Scientist: The target is a lipid/polyisoprenoid-binding YceI-like domain-containing protein from Roseivirga, possibly one domain of it: MLTRISTILILVCLTSFGYAQSDKTEVTFFIKNAGLTVDGTFDEITVTQKFSIENLETSRFEVSIPTKSINTGNKARDKHLRKAKYFDVENHPNLTFKSTSIKKTAEGYSMLGDLKIKGTKREVQIDFTIDQSNPTWFFVGGLELDRRDYKVGKNHLILGDNVRIEIKLPYTSN

The starting nanobody, numbered sequentially along its chain, is: QVQLVESGGGLVQAEGSLRLSCLVSGDTSLIYSPGWYRQAPGKQREFVARIISFGVTNYADSVRGRFTISKDNSKKTLYLQMGSLQPEDTAVYYCRLKGKTDYWGQGTQVTVSS

Structure prediction before any mutation:
Amino acid sequence: MLTRISTILILVCLTSFGYAQSDKTEVTFFIKNAGLTVDGTFDEITVTQKFSIENLETSRFEVSIPTKSINTGNKARDKHLRKAKYFDVENHPNLTFKSTSIKKTAEGYSMLGDLKIKGTKREVQIDFTIDQSNPTWFFVGGLELDRRDYKVGKNHLILGDNVRIEIKLPYTSN
Amino acid sequence: QVQLVESGGGLVQAEGSLRLSCLVSGDTSLIYSPGWYRQAPGKQREFVARIISFGVTNYADSVRGRFTISKDNSKKTLYLQMGSLQPEDTAVYYCRLKGKTDYWGQGTQVTVSS
Repeated sequence: MLTRISTILILVCLTSFGYAQSDKTEVTFFIKNAGLTVDGTFDEITVTQKFSIENLETSRFEVSIPTKSINTGNKARDKHLRKAKYFDVENHPNLTFKSTSIKKTAEGYSMLGDLKIKGTKREVQIDFTIDQSNPTWFFVGGLELDRRDYKVGKNHLILGDNVRIEIKLPYTSN
Repeated sequence: QVQLVESGGGLVQAEGSLRLSCLVSGDTSLIYSPGWYRQAPGKQREFVARIISFGVTNYADSVRGRFTISKDNSKKTLYLQMGSLQPEDTAVYYCRLKGKTDYWGQGTQVTVSS
């Protein structure tokens, strides 16, 4: 009976299904600290998307992230990152992004938009593609930025300046 | 310093197969989107395939279904498995990594004869 092996198959399937793709939005960042790569995410992400492959001129993304939701897997570090030197969540509760243009490229898509962190707004380019390998499609892309351009920390001897950001967002056709 | 060394190019008959390798050395922290590009004589360099965030693969339309990109992190090697090769696939193939700047290998020649 297939159902009687289900606990063992669930444990084996959890190791195999550990590759199963989450259906929710993910924003993951990576930065070096003391020579080691530290990763983190935000637990709360709100996205408004209107995207049409056929009508890129009318397509747009808007993102809002409460920066208090930062999660590096270390509560002491997360508390430190919420303070004035870093995200200053009391005075700047949200990180926001608003797309301004999207174009097709040979590699997929390229998006320009305004990224606002800690009161500083800068135009960024986000390159992405549409992953169609699953029943649920996803936008997948990312960018690199210098945290100091947004005053998230200062010059630091062991904390890296460059941050790699990886983004996965469920595709919603319109 | 990041270094990329391609290998596996050569002469192959049409409909044949070839596997390219790109050995990556150096500090690859915050390096992303490993991929393959190619340049045929008299043409601009064009995208072939890449692995992007979350392990998602992406292919140029001209190679989709014939080429497979993969990587082996333990060997620090990026691969391009090329099948159903046509004379139009003749080019120098380049491995690329993105980071603070783009890193490129020296290229490996692939020649597909009819």

Colleague: All the structures and outcomes here are computed predictions, and none is confirmed by experiment.

Scientist: Does the binder attach better with Ser29Val and Phe54His?

Colleague: No, it is predicted to attach about as before, so the starting sequence remains the working design. In CDR1, Val29 trades serine's hydrogen bond to target Lys32 for packing against target Phe30 and Ile31. In CDR2, His54 keeps phenylalanine's contacts with target Glu166, Ile167 and Lys168 but loses Glu26. Binder Arg50 gains a salt bridge to target Asp127, so gains and losses may cancel.

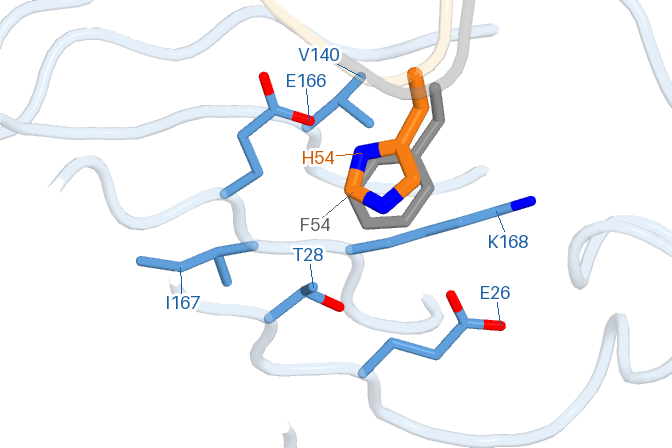
Phe54His is shown near target Glu26, Glu166, Ile167 and Lys168, with the old side chain gray, the new one orange and target residues blue. Each close-up shows one of several predicted models, with close polar atoms joined by dashes; the text counts only contacts that most of the models share.

Scientist: Does binding go down with Tyr32Arg and Phe54Leu?

Colleague: Yes, predicted binding goes down. Binder Tyr32 rests against target Arg164, and arginine keeps that contact while reaching target Leu143 and hydrogen bonding to the Gly142 backbone. Leucine, however, retains only Lys168 of the ring's target partners, and binder Ser29 and Ser53 each lose an existing hydrogen bond. Losing the flat ring may be the cost, though the pair doesn't isolate it.

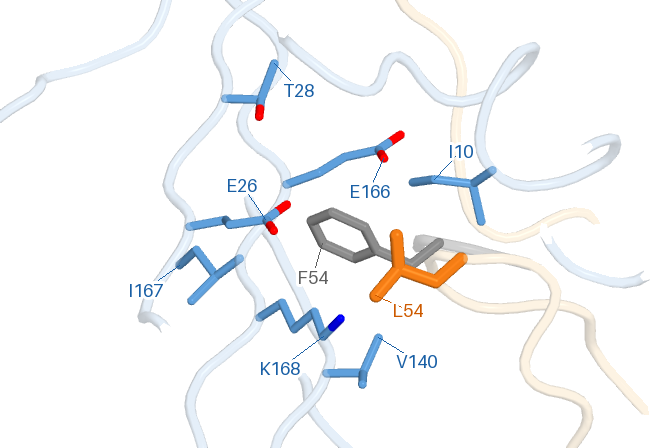
Phe54Leu is shown with target Glu26, Glu166, Ile167 and Lys168.

Scientist: Would Ser53Phe help or hurt the interaction?

Colleague: It is predicted to hurt. This CDR2 serine hydrogen bonds to target Arg164 and the backbone of Gly141. Phenylalanine lies against target Gly141, Gly142 and Glu166 but makes neither bond. The extra packing apparently cannot replace a small hydroxyl group in these polar surroundings.

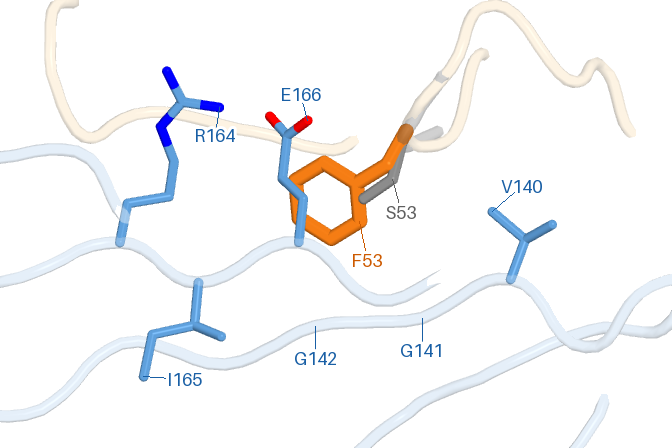
Ser53Phe is shown with target Gly141, Gly142, Arg164 and Glu166.

Scientist: Are Leu30Ser and Val56Leu together harmful or helpful to the complex?

Colleague: Harmful, in the model. Leu30 in CDR1 sits against target Phe30 and Lys32, whereas serine finds no lasting partner. Leu56 in CDR2 meets target Asp131 and Val140, just as valine does. The binder shifts, and its Ser53 loses the bond to target Gly141. Either mutation could be responsible.

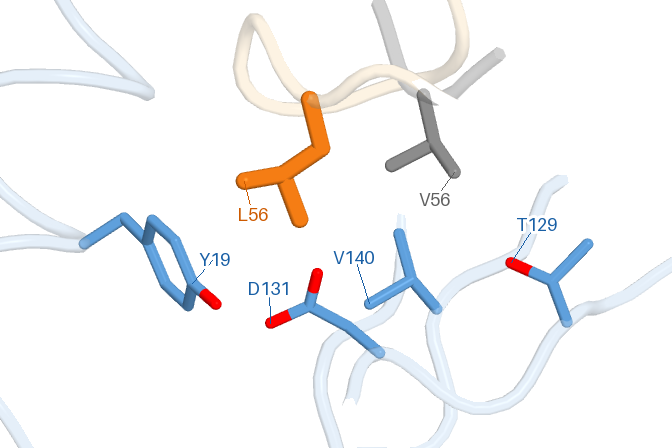
Val56Leu is shown with target Thr129, Asp131 and Val140.

Scientist: Is Phe54Arg with Arg96Pro beneficial, detrimental or neutral?

Colleague: Strongly detrimental, by prediction. The binder can no longer be placed reliably, so its new contacts are unknown. The pair removes both the ring lying against target Glu166 through Lys168 and the salt bridge from CDR3's Arg96 to target Glu107. Proline might also distort the base of that loop.

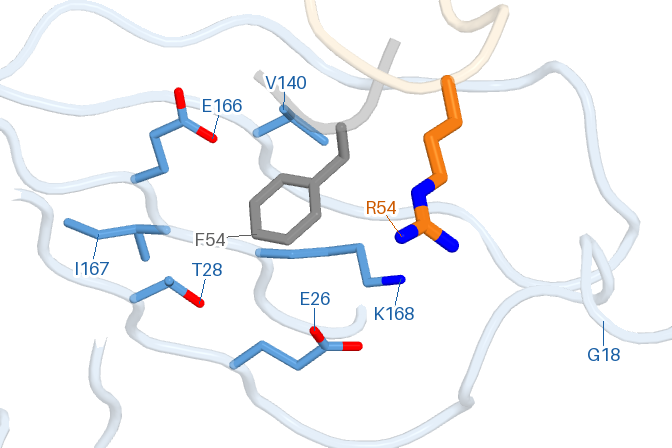
Phe54Arg is overlaid on the earlier pose, near target Glu26, Glu166 and Lys168.

Scientist: Should I prioritize a design with Ile31Ser and Pro34Met?

Colleague: Yes, predicted binding rises, and this becomes the working design. Neither CDR1 position holds a steady target contact beforehand. Afterward, Ser31 only grazes target Arg164 and Met34 still has none. The benefit therefore seems indirect, perhaps through a change in loop shape, and can't be assigned to either mutation. Binder Tyr32 gains a hydrogen bond to target Asp127 and packing against Gly142, while binder Ser29 leaves target Lys32 and bonds through its backbone to target Arg164.

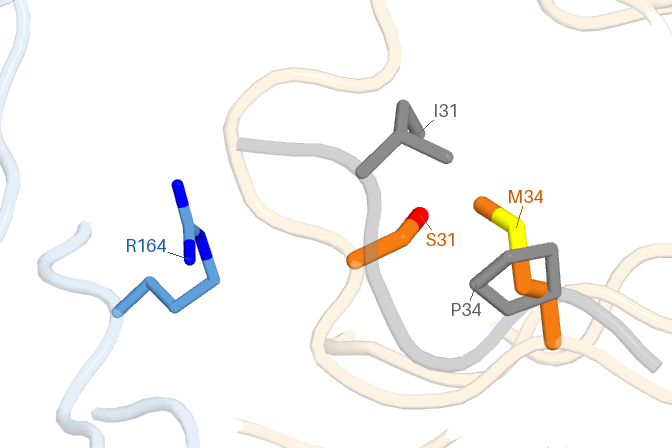
Ile31Ser and Pro34Met are shown with target Arg164.

Scientist: Does the binder attach better after Asp27Asn and Ser29Pro?

Colleague: No, it is expected to attach less well. Binder Asp27 forms a salt bridge with target Lys32, which neutral asparagine only brushes. Binder Ser29's backbone bond to target Arg164 also goes, and proline makes no stable contact. Neighboring CDR1 residues pick up contacts with target Lys32, but these apparently don't compensate.

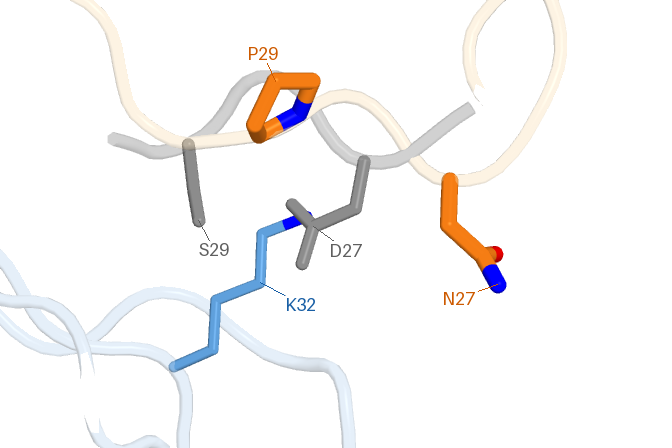
Ser29Pro and Asp27Asn are shown near target Lys32, with the old binder overlaid on the new pose.

Scientist: Does binding fall with Tyr32Ala?

Colleague: Yes, it falls in the prediction. In the working design, this tyrosine hydrogen bonds to target Asp127 and spreads over Gly142, Leu143 and Arg164. Alanine scarcely reaches target Glu144 and Arg164, and binder Ser53 loses its bond to target Gly141. The site seems to suit a broad ring with a polar tip.

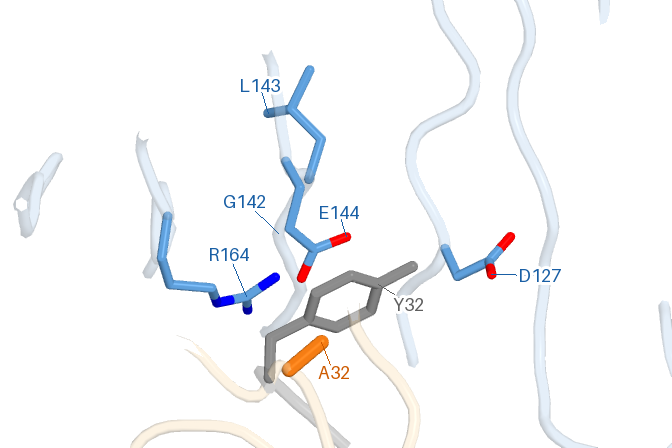
Tyr32Ala is shown with target Asp127, Gly142, Leu143, Glu144 and Arg164.

Scientist: Would Lys98Tyr help or hurt?

Colleague: It hurts predicted binding badly. Lys98 in CDR3 forms a salt bridge with target Asp127, and with tyrosine there the model finds no trustworthy arrangement of the complex. Losing the positive charge beside that acid is a likely cause, although the ring's bulk could also matter.

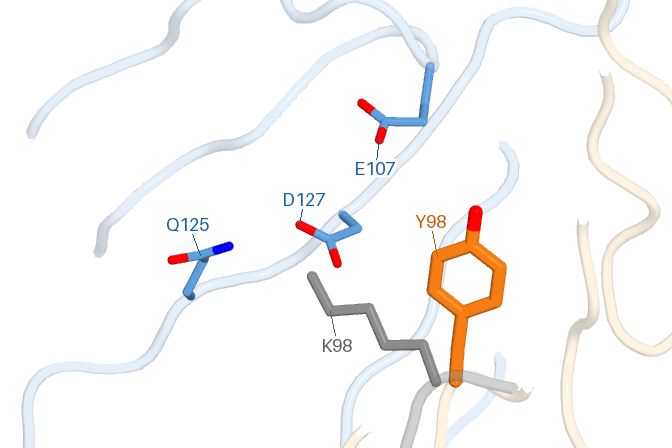
Lys98Tyr is overlaid on the earlier pose, near target Glu107, Gln125 and Asp127.

Scientist: Is Leu30Asp with Phe54Trp harmful or helpful?

Colleague: Very harmful, as modelled. In the working design, Leu30 lies along target Asn162, Val163 and Arg164, while Phe54 fits among target Glu26, Val140 and Glu166 through Lys168. The pair adds a charge at one site and a larger ring at the other. With no dependable placement for this design, I can't tell which matters more.

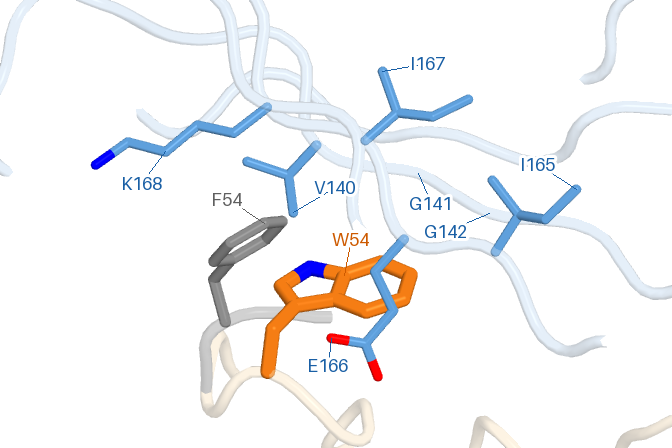
Phe54Trp is shown with target Val140, Glu166, Ile167 and Lys168.

Scientist: Which label fits Phe54Arg alone: beneficial, detrimental or neutral?

Colleague: Detrimental, with a large predicted loss and no convincing bound position. So this mutation does damage even without Arg96Pro. Target Glu26 and Glu166 might look inviting for arginine, but the ring probably uses the nonpolar surface of target Val140, Ile167 and the carbon stems of their charged neighbors. A patch with charged residues can still favor a hydrophobic partner.

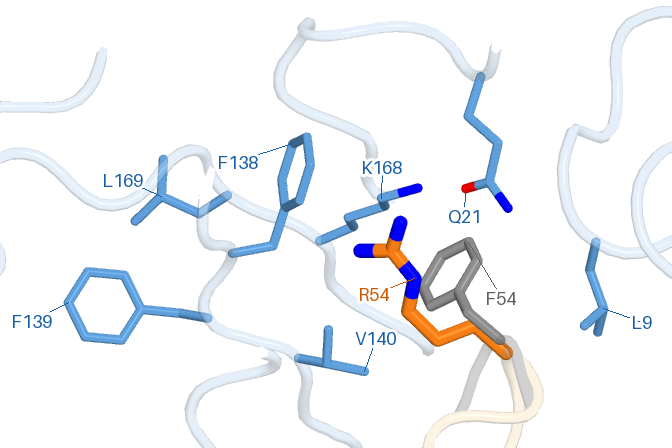
Phe54Arg is overlaid on the earlier pose, near target Phe138, Val140 and Lys168.

Scientist: Should Val56Thr be a priority to make?

Colleague: No, predicted binding falls sharply. Valine nestles against target Asp131 and Val140, while threonine holds no steady contact and the binder docks differently. The two side chains are nearly the same size, which suggests that replacing a methyl with a hydroxyl spoils a small hydrophobic contact.

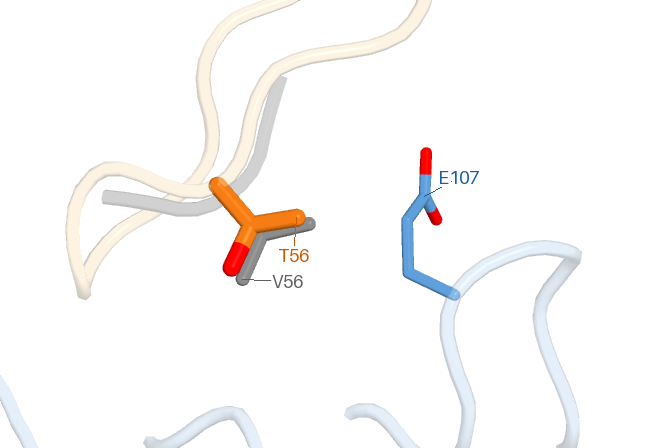
Val56Thr is shown with target Glu107, with the old binder overlaid on the new pose.

Scientist: Is attachment better with Ile52Leu and Val56Asn?

Colleague: No, the computed attachment is far poorer. Ile52 in CDR2 lightly touches target Asp127 through Thr129, Val140 and Gly141. The binder now adopts a different pose, with Leu52 against target Glu107 and Asp127, and Asn56 lacking valine's contacts. This fits the idea that binder position 56 tolerates polarity poorly, though leucine may contribute.

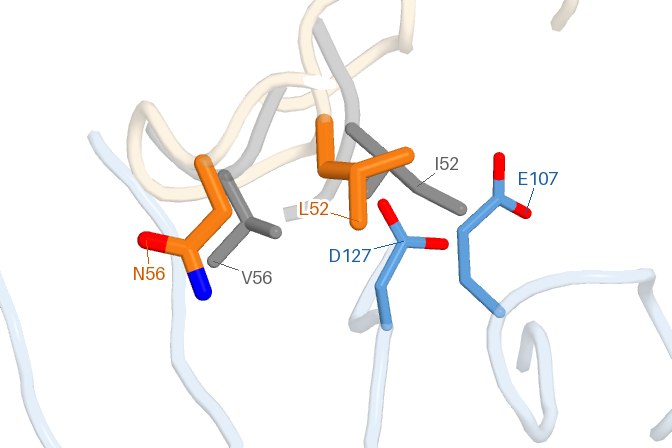
Ile52Leu and Val56Asn are shown with target Glu107 and Asp127, with the old binder overlaid on the new pose.

Scientist: Does binding go down after Gly99Ile?

Colleague: Yes, the predicted drop is large. Either residue at this CDR3 position only skims target Glu144, so its own contacts don't explain the result. Elsewhere, binder Tyr32 loses its hydrogen bond to target Asp127, and binder Asn58 loses its bond and packing with target Thr129. Glycine may permit a loop shape that a branched side chain disturbs.

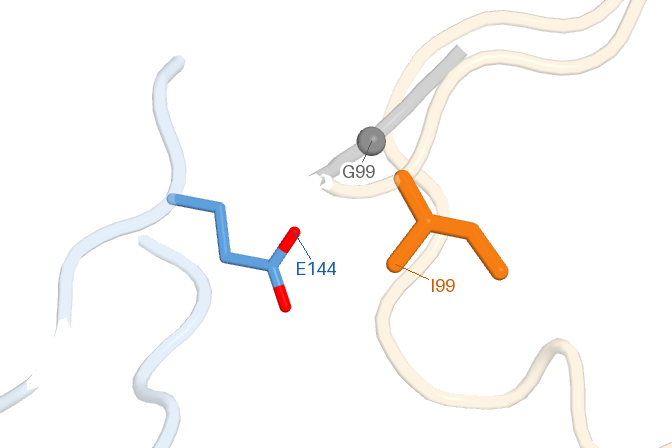
Gly99Ile is shown with target Glu144.

Scientist: Would Leu30Gly help or hurt?

Colleague: It is predicted to help, and it joins Ile31Ser and Pro34Met in the working design. Glycine gives up leucine's packing on target Asn162, Val163 and Arg164, keeping just a light touch on Glu144 and Arg164. Meanwhile, binder Tyr32 adds packing against target Asp127. Glycine's backbone freedom may let CDR1 settle better, though the contacts alone don't establish that. Serine and aspartate lack that freedom, but their designs carry second mutations that cloud the comparison.

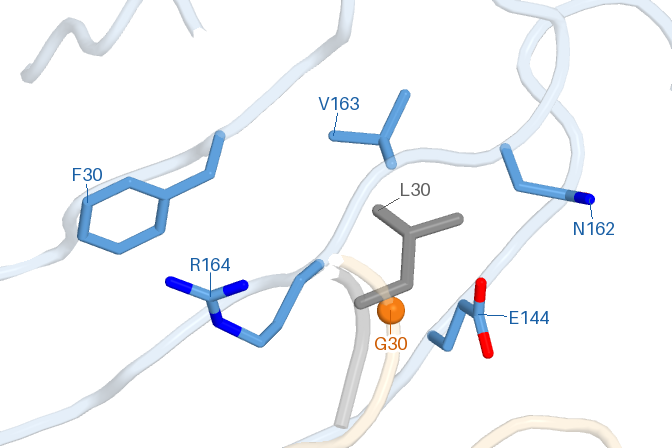
Leu30Gly is shown with target Glu144, Asn162, Val163 and Arg164.

Scientist: Are Tyr32Arg and Asn58Arg harmful or helpful?

Colleague: Severely harmful, by prediction, so the working design stays as it is. The pair replaces the tyrosine that bonds to target Asp127 and covers Gly142, Leu143 and Arg164, along with the CDR2 asparagine that bonds to target Thr129. No reliable complex emerges. Two long, charged side chains may fit these sites poorly, but their effects can't be separated.

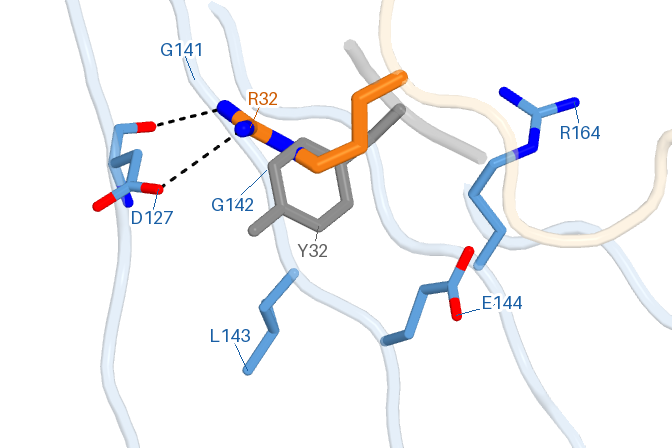
Tyr32Arg is shown with target Asp127, Gly142, Leu143 and Arg164.

Scientist: Which design comes out best overall?

Colleague: The one carrying Leu30Gly, Ile31Ser and Pro34Met. It is predicted to bind far better than the start, with a confidently modelled interface. Its sequence is: QVQLVESGGGLVQAEGSLRLSCLVSGDTSGSYSMGWYRQAPGKQREFVARIISFGVTNYADSVRGRFTISKDNSKKTLYLQMGSLQPEDTAVYYCRLKGKTDYWGQGTQVTVSS

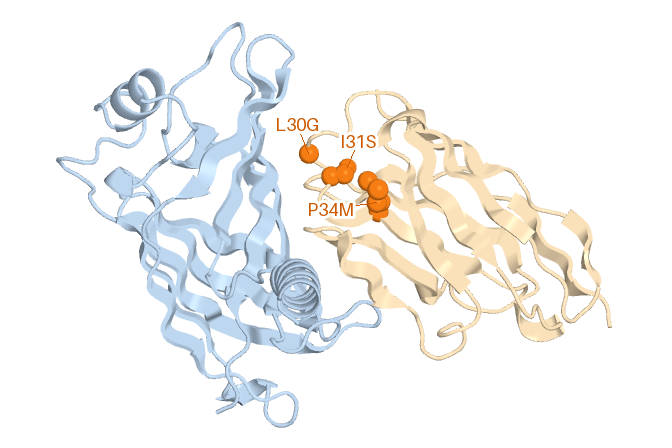
The whole final complex shows the target in pale blue and the binder in pale orange, with side chains that differ from the start as orange spheres.

Scientist: What does this target want from a binder?

Colleague: The predictions favor positive charges in CDR3, with Arg96 facing target Glu107 and Lys98 facing target Asp127. Binder Tyr37, Phe47 and Arg50 also gather around that glutamate, and the backbone of binder Lys100 bonds to target Glu144.

In CDR2, they favor phenylalanine at 54 against target Val140 and Glu166 through Lys168, with nonpolar valine at 56. Compact polar side chains supply the hydrogen bonds, from Ser53 to target Gly141 and from Asn58 to target Thr129. In CDR1, they favor Tyr32 reaching target Asp127, apparently supported by Gly30 and the Ser31 and Met34 pair, which themselves make little or no contact.

They argue against arginine at binder position 54, polar side chains at 56, bulk at 53 or 99, and removing the ring at 32 or the charge at 98. The predicted gains come from keeping those anchors while changing the CDR1 residues around Tyr32.